The starting design is a nanobody set against a response regulator transcription factor from Actinomycetes, possibly just one domain of it. Residues are numbered sequentially along each chain, not by an antibody scheme.

Target: MTERLMDLVSTGRATASPDPRLDRLSEREVEVLTRVGLGETNDEIASALHLSPATARTYVSRILAKLSARDRPELVVIAHRSGLVR

Starting design: QVQLQESGGGLVQAGGSLRLSCTVSGRTSNSPVGGWFRQAAGKGREFVAAMNWVLGDTYHTDSVKGRFTISKDSAKNTMYLQMNSLKPEDTAVYYCAHAFNIDIMLNPEAIKNWGQGTQVTVSS

Backbone model:
């Protein structure tokens, strides 16, 4: 039995439903949100995705608007609650 | 609707290799996790492999570790399963799927969109 499968069953994450608002995001926006959930700064996100820091900021602002989130900490919560990050 | 199409199956001798492809048609998928399942005759679908292409994590069932490699070509939005050292017990119809997270991918009852599958037959 794999440790990863046991871990998912143990935490109950196998039954979690993702936030339906995530359907509003583009593929790139899901990538950015995932990295926000990892705690990456806009500079780190820009480097990882080969964007300018200004473009990374624009993605974060767009995600905030699309998810009706007030700030970056709320995006971190959404990313974890949706299982985009562990 | 997101529509998935598998290709690349066929007949191969034991020890051989095949590469399966999973393409998306219709509505664009924004899901960061892709995976492969297989169904042998008379059995249920079983998980084979998955990857989160944002985080880079990969997952394989024990029986395929070291033999199968999952990958994605982001430019073509195409996921692959490279199958090496094939064995007769790998004979099955292979299906691909997308999901928002690994929890959903590992629970096939939560997956709503499957392709038609591609047959892989491994002869002795």
């Amino acid at each position: 039995m794999t440790e990863r499968l046991m871990d998912l069953v143990s935490t109950g994450r196998a039954t979690a439903s993702p936030d339906p608002r995530l359907d509003r995001l583009s593929e790139r926006e899901v990538e950015v949100l995932t990295r926000v959930g990892l705690g990456e700064t806009n500079d780190e996100i820009a480097s990882a995705l080969h964007l300018s820091p200004a473009t990374a900021r624009t993605y974060v602002s767009r995600i905030l608007a699309k998810l009706s989130a007030r700030d970056r900490p709320e995006l971190v919560v959404i990313a974890h609650r949706s299982g985009l990050v562990r | 609707q997101v529509q998935l199409q598998e290709s690349g199956g066929g007949l191969v001798q034991a020890g051989g290799s095949l590469r399966l492809s999973c393409t998306v048609s219709g509505r664009t998928s924004n899901s960061p996790v892709g995976g492969w399942f297989r169904q042998a005759a008379g059995k249920g679908r079983e998980f084979v492999a998955a990857m989160n292409w944002v985080l880079g994590d990969t997952y394989h069932t024990d029986s395929v570790k070291g033999r199968f490699t999952i990958s994605k070509d982001s430019a073509k939005n195409t996921m692959y399963l490279q199958m090496n050292s094939l064995k007769p017990e790998d004979t099955a119809v292979y299906y691909c799927a997308h999901a928002f997270n690994i929890d959903i991918m590992l629970n096939p009852e939560a997956i709503k969109n499957w392709g038609q599958g591609t047959q892989v037959t491994v002869s002795s």

All three binding loops take part. In CDR1, Asn30 hydrogen-bonds to the backbone of target Leu22 and Leu25, and Pro32 rests on target Val30 and Leu84. In CDR2, Val54 and Leu55 lie along the target helix carrying Glu31, Thr34 and Leu38. In CDR3, Phe100 covers target Pro18 and Leu22, and Asn101 bonds to the backbone of target Ser82. Framework Lys72 adds a salt bridge to target Glu27.

All structures and binding outcomes here are computational estimates, not measurements. Each mutant is compared with its parent, the best design so far.

Problem: Would W53T be a step backward for this binder?

Solution: Yes, predicted binding worsens. Trp53 in CDR2 only grazes target Glu27, and threonine makes no lasting contact. The binder shifts, and its Phe100 replaces Pro32 against target Leu84. The large ring may help position the loop.

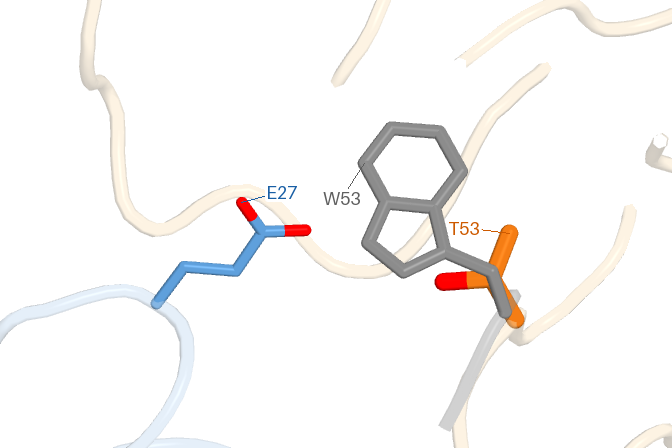
W53T beside target Glu27, with the old side chain gray, the new one orange and the target blue. The close-ups each come from a single predicted structure, whose polar contacts are dashed; the text follows the consensus of the predictions, so the two can differ.

Problem: Should W53N be considered a downgrade from the parent?

Solution: Yes, a predicted downgrade. Asparagine also fails to engage the target. Target Leu84 again trades partners, and binder Lys72 loses its salt bridge. A short polar side chain seems a poor fit here.

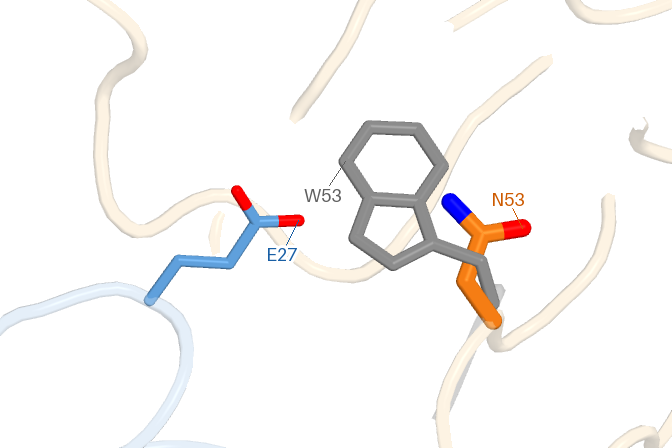
W53N beside target Glu27.

Problem: Good or bad for binding: W53R with F100W?

Solution: Good, by prediction, and this mutant becomes the parent. Binder Arg53 takes over from Lys72 in pairing with target Glu27, a job suited to its length and positive charge. In CDR3, the larger Trp100 keeps target Pro18 and Leu22 and adds Val30 and Leu84, while binder Leu55 leaves target Leu38. Either mutation could account for the gain.

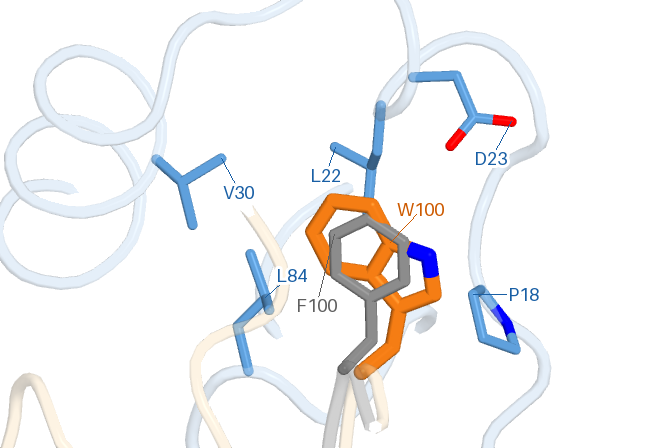
F100W among target Pro18, Leu22, Val30 and Leu84.

Problem: Suppose N30M, V54R and D57Y are introduced together. What happens to binding?

Solution: It probably weakens sharply, and no reliable binding position emerges. In the parent, Asn30 bonds to the target backbone, Val54 sits against target Glu31 and Thr34, and Asp57 in CDR2 pairs with target Arg4. All three change chemistry at once, so the blame cannot be divided.

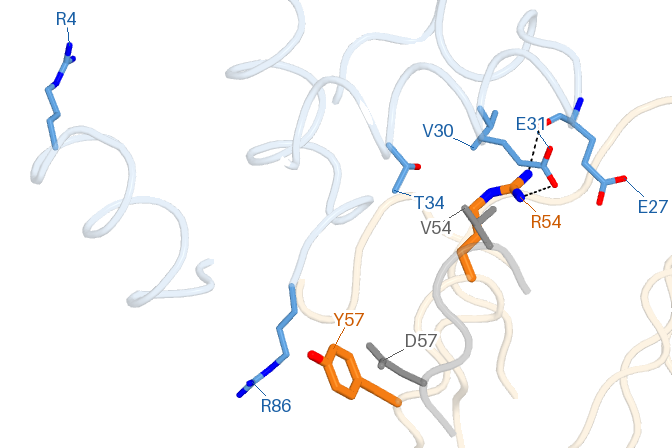
V54R and D57Y with target Arg4, Glu31, Thr34 and Arg86.

Problem: Is D57K worse at binding than the parent?

Solution: No, it is predicted to be better, and it carries forward. The salt bridge to target Arg4 disappears, and Lys57 merely brushes target Arg86. Binder Pro32 loses target Leu84, but binder Leu55 settles against target Leu38, Val85 and Arg86, so the benefit may be indirect.

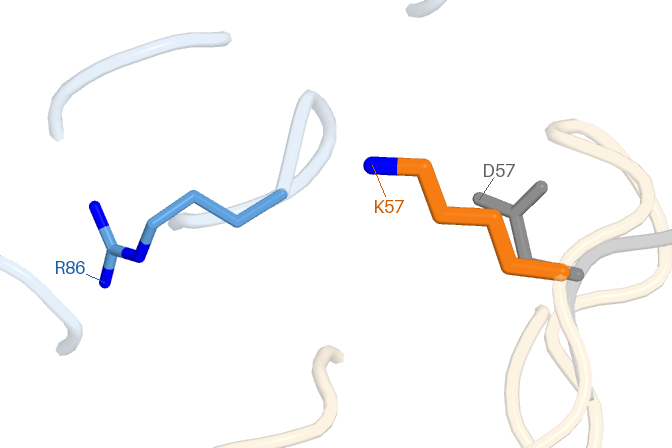
D57K near target Arg86, with the old binder overlaid on the new pose.

Problem: Does N30H bind the target less well than the parent?

Solution: No, the two are computed to be about equivalent, so the parent stays. This CDR1 position gives up its backbone bonds to target Leu22 and Leu25, and the histidine ring lies against target Ser26 and Glu27. The new packing may offset the lost bonds.

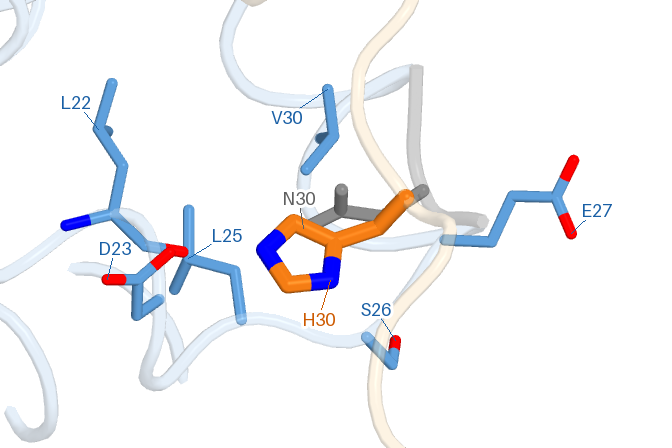
N30H with target Leu22, Leu25, Ser26 and Glu27.

Problem: Would L106F set this binder back?

Solution: No, the prediction is more like standing still. Leu106 in CDR3 hardly reaches target Leu5, and phenylalanine finds no steady partner for its extra bulk. The parent is kept.

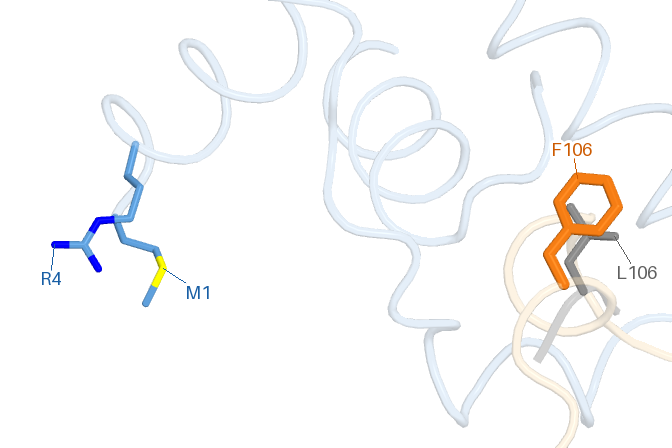
L106F with target Met1 and Arg4.

Problem: Should D103L count as a downgrade?

Solution: No, it is modelled as a lateral move and is not kept. Asp103 in CDR3 forms a salt bridge with target Arg86, whereas leucine nestles against target Leu8, Thr15 and Arg86. Nonpolar contact apparently makes up for the charge pair.

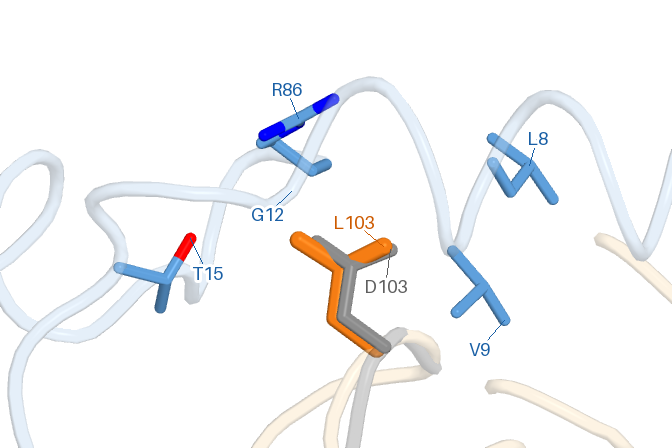
D103L with target Leu8, Thr15 and Arg86, the old binder overlaid on the new pose.

Problem: Is Y59W good or bad for binding?

Solution: Neither, by prediction, and the parent stands. Tyr59 in CDR2 hydrogen-bonds to the backbone of target Arg86, while tryptophan only skims that residue. The bond seems to contribute little.

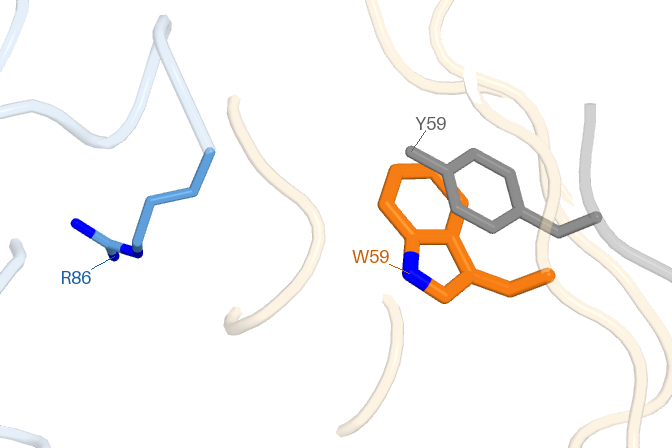
Y59W beside target Arg86.

Problem: What happens to binding if N30A, L55N and N101E arrive together?

Solution: It is expected to fall steeply, and the binder cannot be placed with confidence. The mutations remove both asparagines that bond to the target backbone, one at Leu22 and Leu25, the other at Ser82. They also make binder Leu55 polar where it meets target Leu38 and Val85. Any of these could contribute.

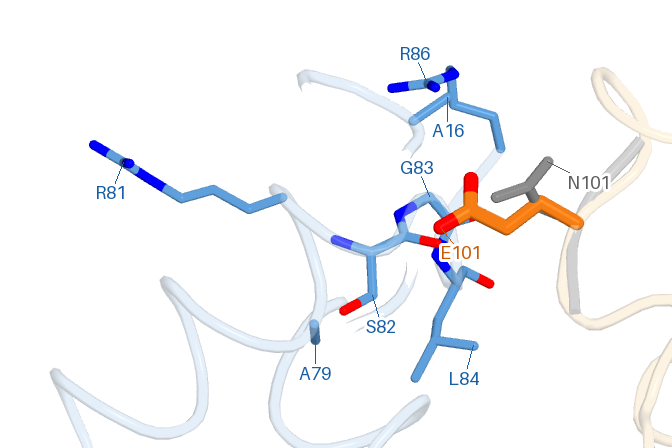
N101E overlaid on the earlier design's pose, near target Ser82 and Gly83.

Problem: Is W100F a weaker binder than the parent?

Solution: No, their predicted binding is comparable, and Trp100 stays. Phenylalanine loses target Val30 but still covers Pro18 and Leu22, so either ring seems adequate. This suggests that W53R drives the earlier paired gain, although the parent has since changed.

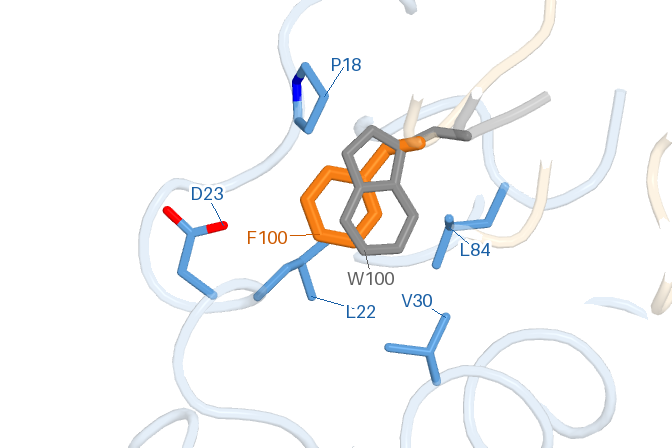
W100F among target Pro18, Leu22 and Val30.

Problem: Is L55K worse than the parent at binding the target?

Solution: Yes, it is predicted to be far worse. Leu55 in CDR2 fits against target Leu38, Val85 and Arg86, while lysine instead hydrogen-bonds to the backbone of the last two. Binder Pro32 and Trp100 both gain target Leu84, without rescuing the mutant. The likely cost is trading hydrophobic packing for a charge beside a greasy patch.

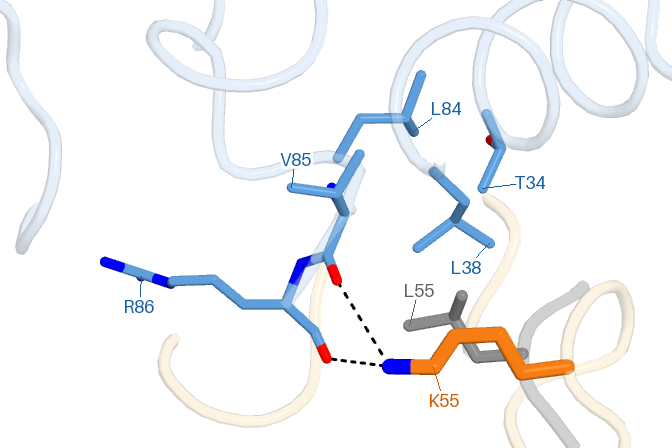
L55K with target Leu38, Val85 and Arg86.

Problem: Would N52S be a step backward?

Solution: Yes, predicted binding drops a long way. Asn52 in CDR2 scarcely meets target Leu84, serine has no stable contact, and binder Val54 even gains packing against target Arg35. The contacts don't explain the loss, though asparagine may support the loop's shape.

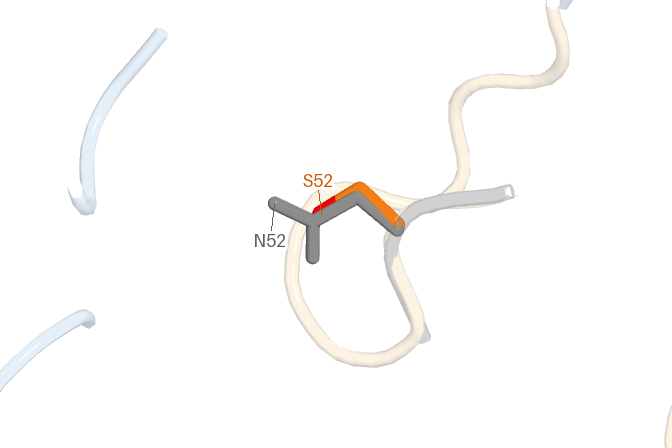
N52S, with the old binder overlaid on the new pose.

Problem: Is the combination of N30H, K57W and L106V a downgrade?

Solution: No, it is a predicted upgrade and the new parent. Binder His30 lies against target Ser26 and Glu27, and binder Trp57 spreads over target Leu5 and Arg86, where lysine makes little contact. Binder Val106 meets target Val9, and binder Tyr59 picks up target Met6. Since N30H alone is neutral, the gain probably involves one or both of the other mutations.

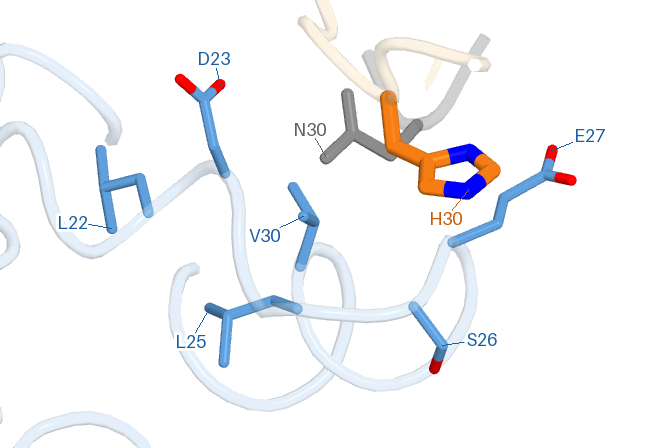
N30H beside target Ser26 and Glu27.

Problem: Good or bad for binding: H30D with I102L?

Solution: Very bad, by prediction, with no dependable pose. The parent's His30 rests on target Ser26 and Glu27, while its Ile102 in CDR3 only grazes target Val9 and Arg86. Aspartate could repel that glutamate, but this pair alone cannot establish the cause.

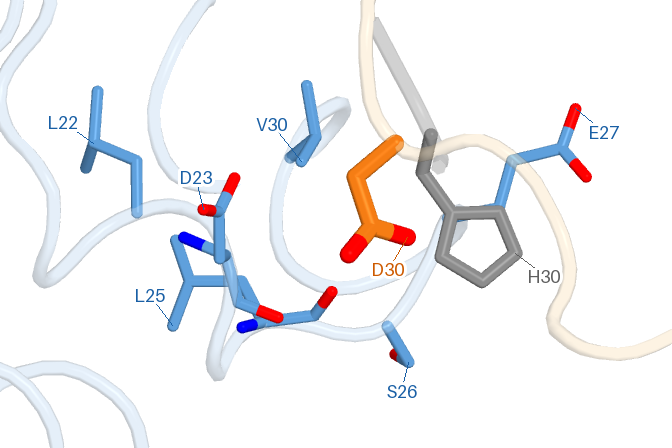
H30D near target Asp23, Ser26 and Glu27.

Problem: Suppose I102L is made alone. What happens to binding?

Solution: Probably very little, and the parent remains. Leucine drops isoleucine's faint contacts, and binder Tyr59 loses target Met6. That tolerance points to Asp30, on an acidic stretch of target, as the main trouble in the previous mutant.

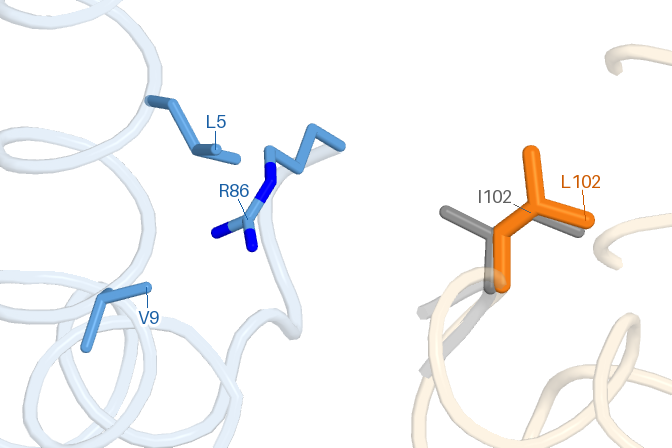
I102L with target Leu5, Val9 and Arg86.

Problem: Is Y59K worse at binding than the parent?

Solution: No, it is computed to be better and becomes the parent. Binder Tyr59 leans on target Met6, whereas lysine lies against target Met1. The binder shifts, bringing its Ser29 onto target Asp23, so the gain may owe more to the new seating than to the charge.

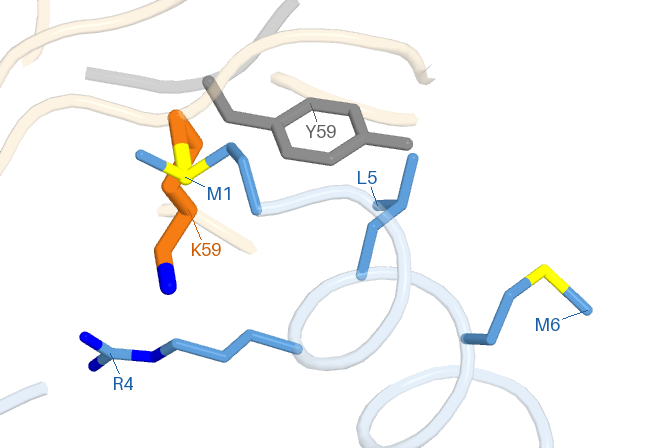
Y59K with target Met1 and Met6.

Problem: Does V106I bind the target less well than the parent?

Solution: No, it is predicted to be about equal, and valine stays. Binder Val106 now touches target Leu5, and the slightly larger isoleucine holds no steady contact. That touch appears dispensable.

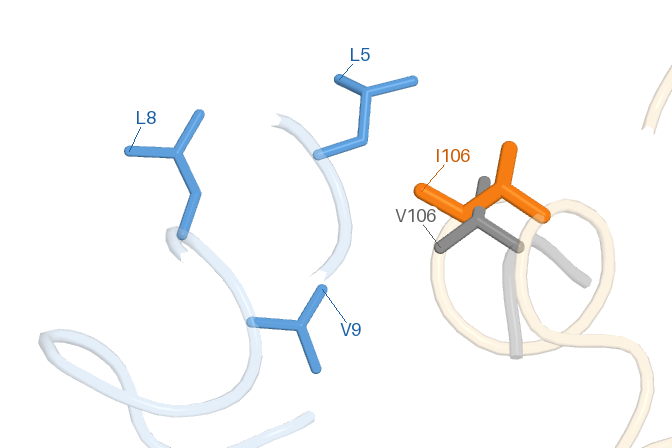
V106I near target Leu5, Leu8 and Val9.

Problem: Would V106Q move the binder backward?

Solution: No, modelled binding stays about level, and the parent is unchanged. Polar glutamine also loses target Leu5 at no evident cost, suggesting that this CDR3 position is peripheral.

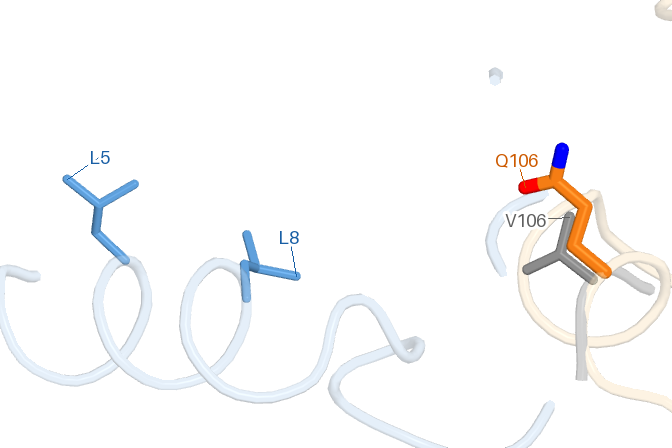
V106Q near target Leu5 and Leu8.

The best design overall is the Y59K mutant, which differs from the start by N30H, W53R, D57W, Y59K, F100W and L106V. Its predicted binding is far better than the starting design's, and its interface is modelled with confidence.

Final design: QVQLQESGGGLVQAGGSLRLSCTVSGRTSHSPVGGWFRQAAGKGREFVAAMNRVLGWTKHTDSVKGRFTISKDSAKNTMYLQMNSLKPEDTAVYYCAHAWNIDIMVNPEAIKNWGQGTQVTVSS

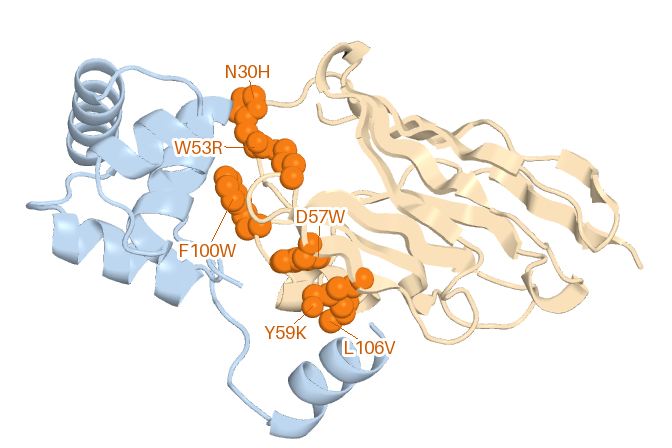
The final complex, with the target pale blue, the binder pale orange and side chains that differ from the start as orange spheres.

For this target, the predictions favor a binder that matches both the acidic and the greasy parts of the surface. In CDR2, that means a long, positive Arg53 pairing with target Glu27 and Glu31, a hydrophobic Leu55 against target Leu38 and Val85, and Asn52 left in place. In CDR3, either phenylalanine or tryptophan at 100 serves to cover target Pro18 and Leu22, and CDR1 accepts asparagine or histidine at 30. Binder Lys59 is favored over tyrosine. Binder Val54, Trp57 and Asn101 also make contacts in the best design, though their separate contributions are untested.

Binder positions 102, 103 and 106 tolerate the single mutations tried. The predictions argue against short polar residues at 53, lysine at 55, serine at 52 and, most likely, a negative charge at 30 facing target Glu27.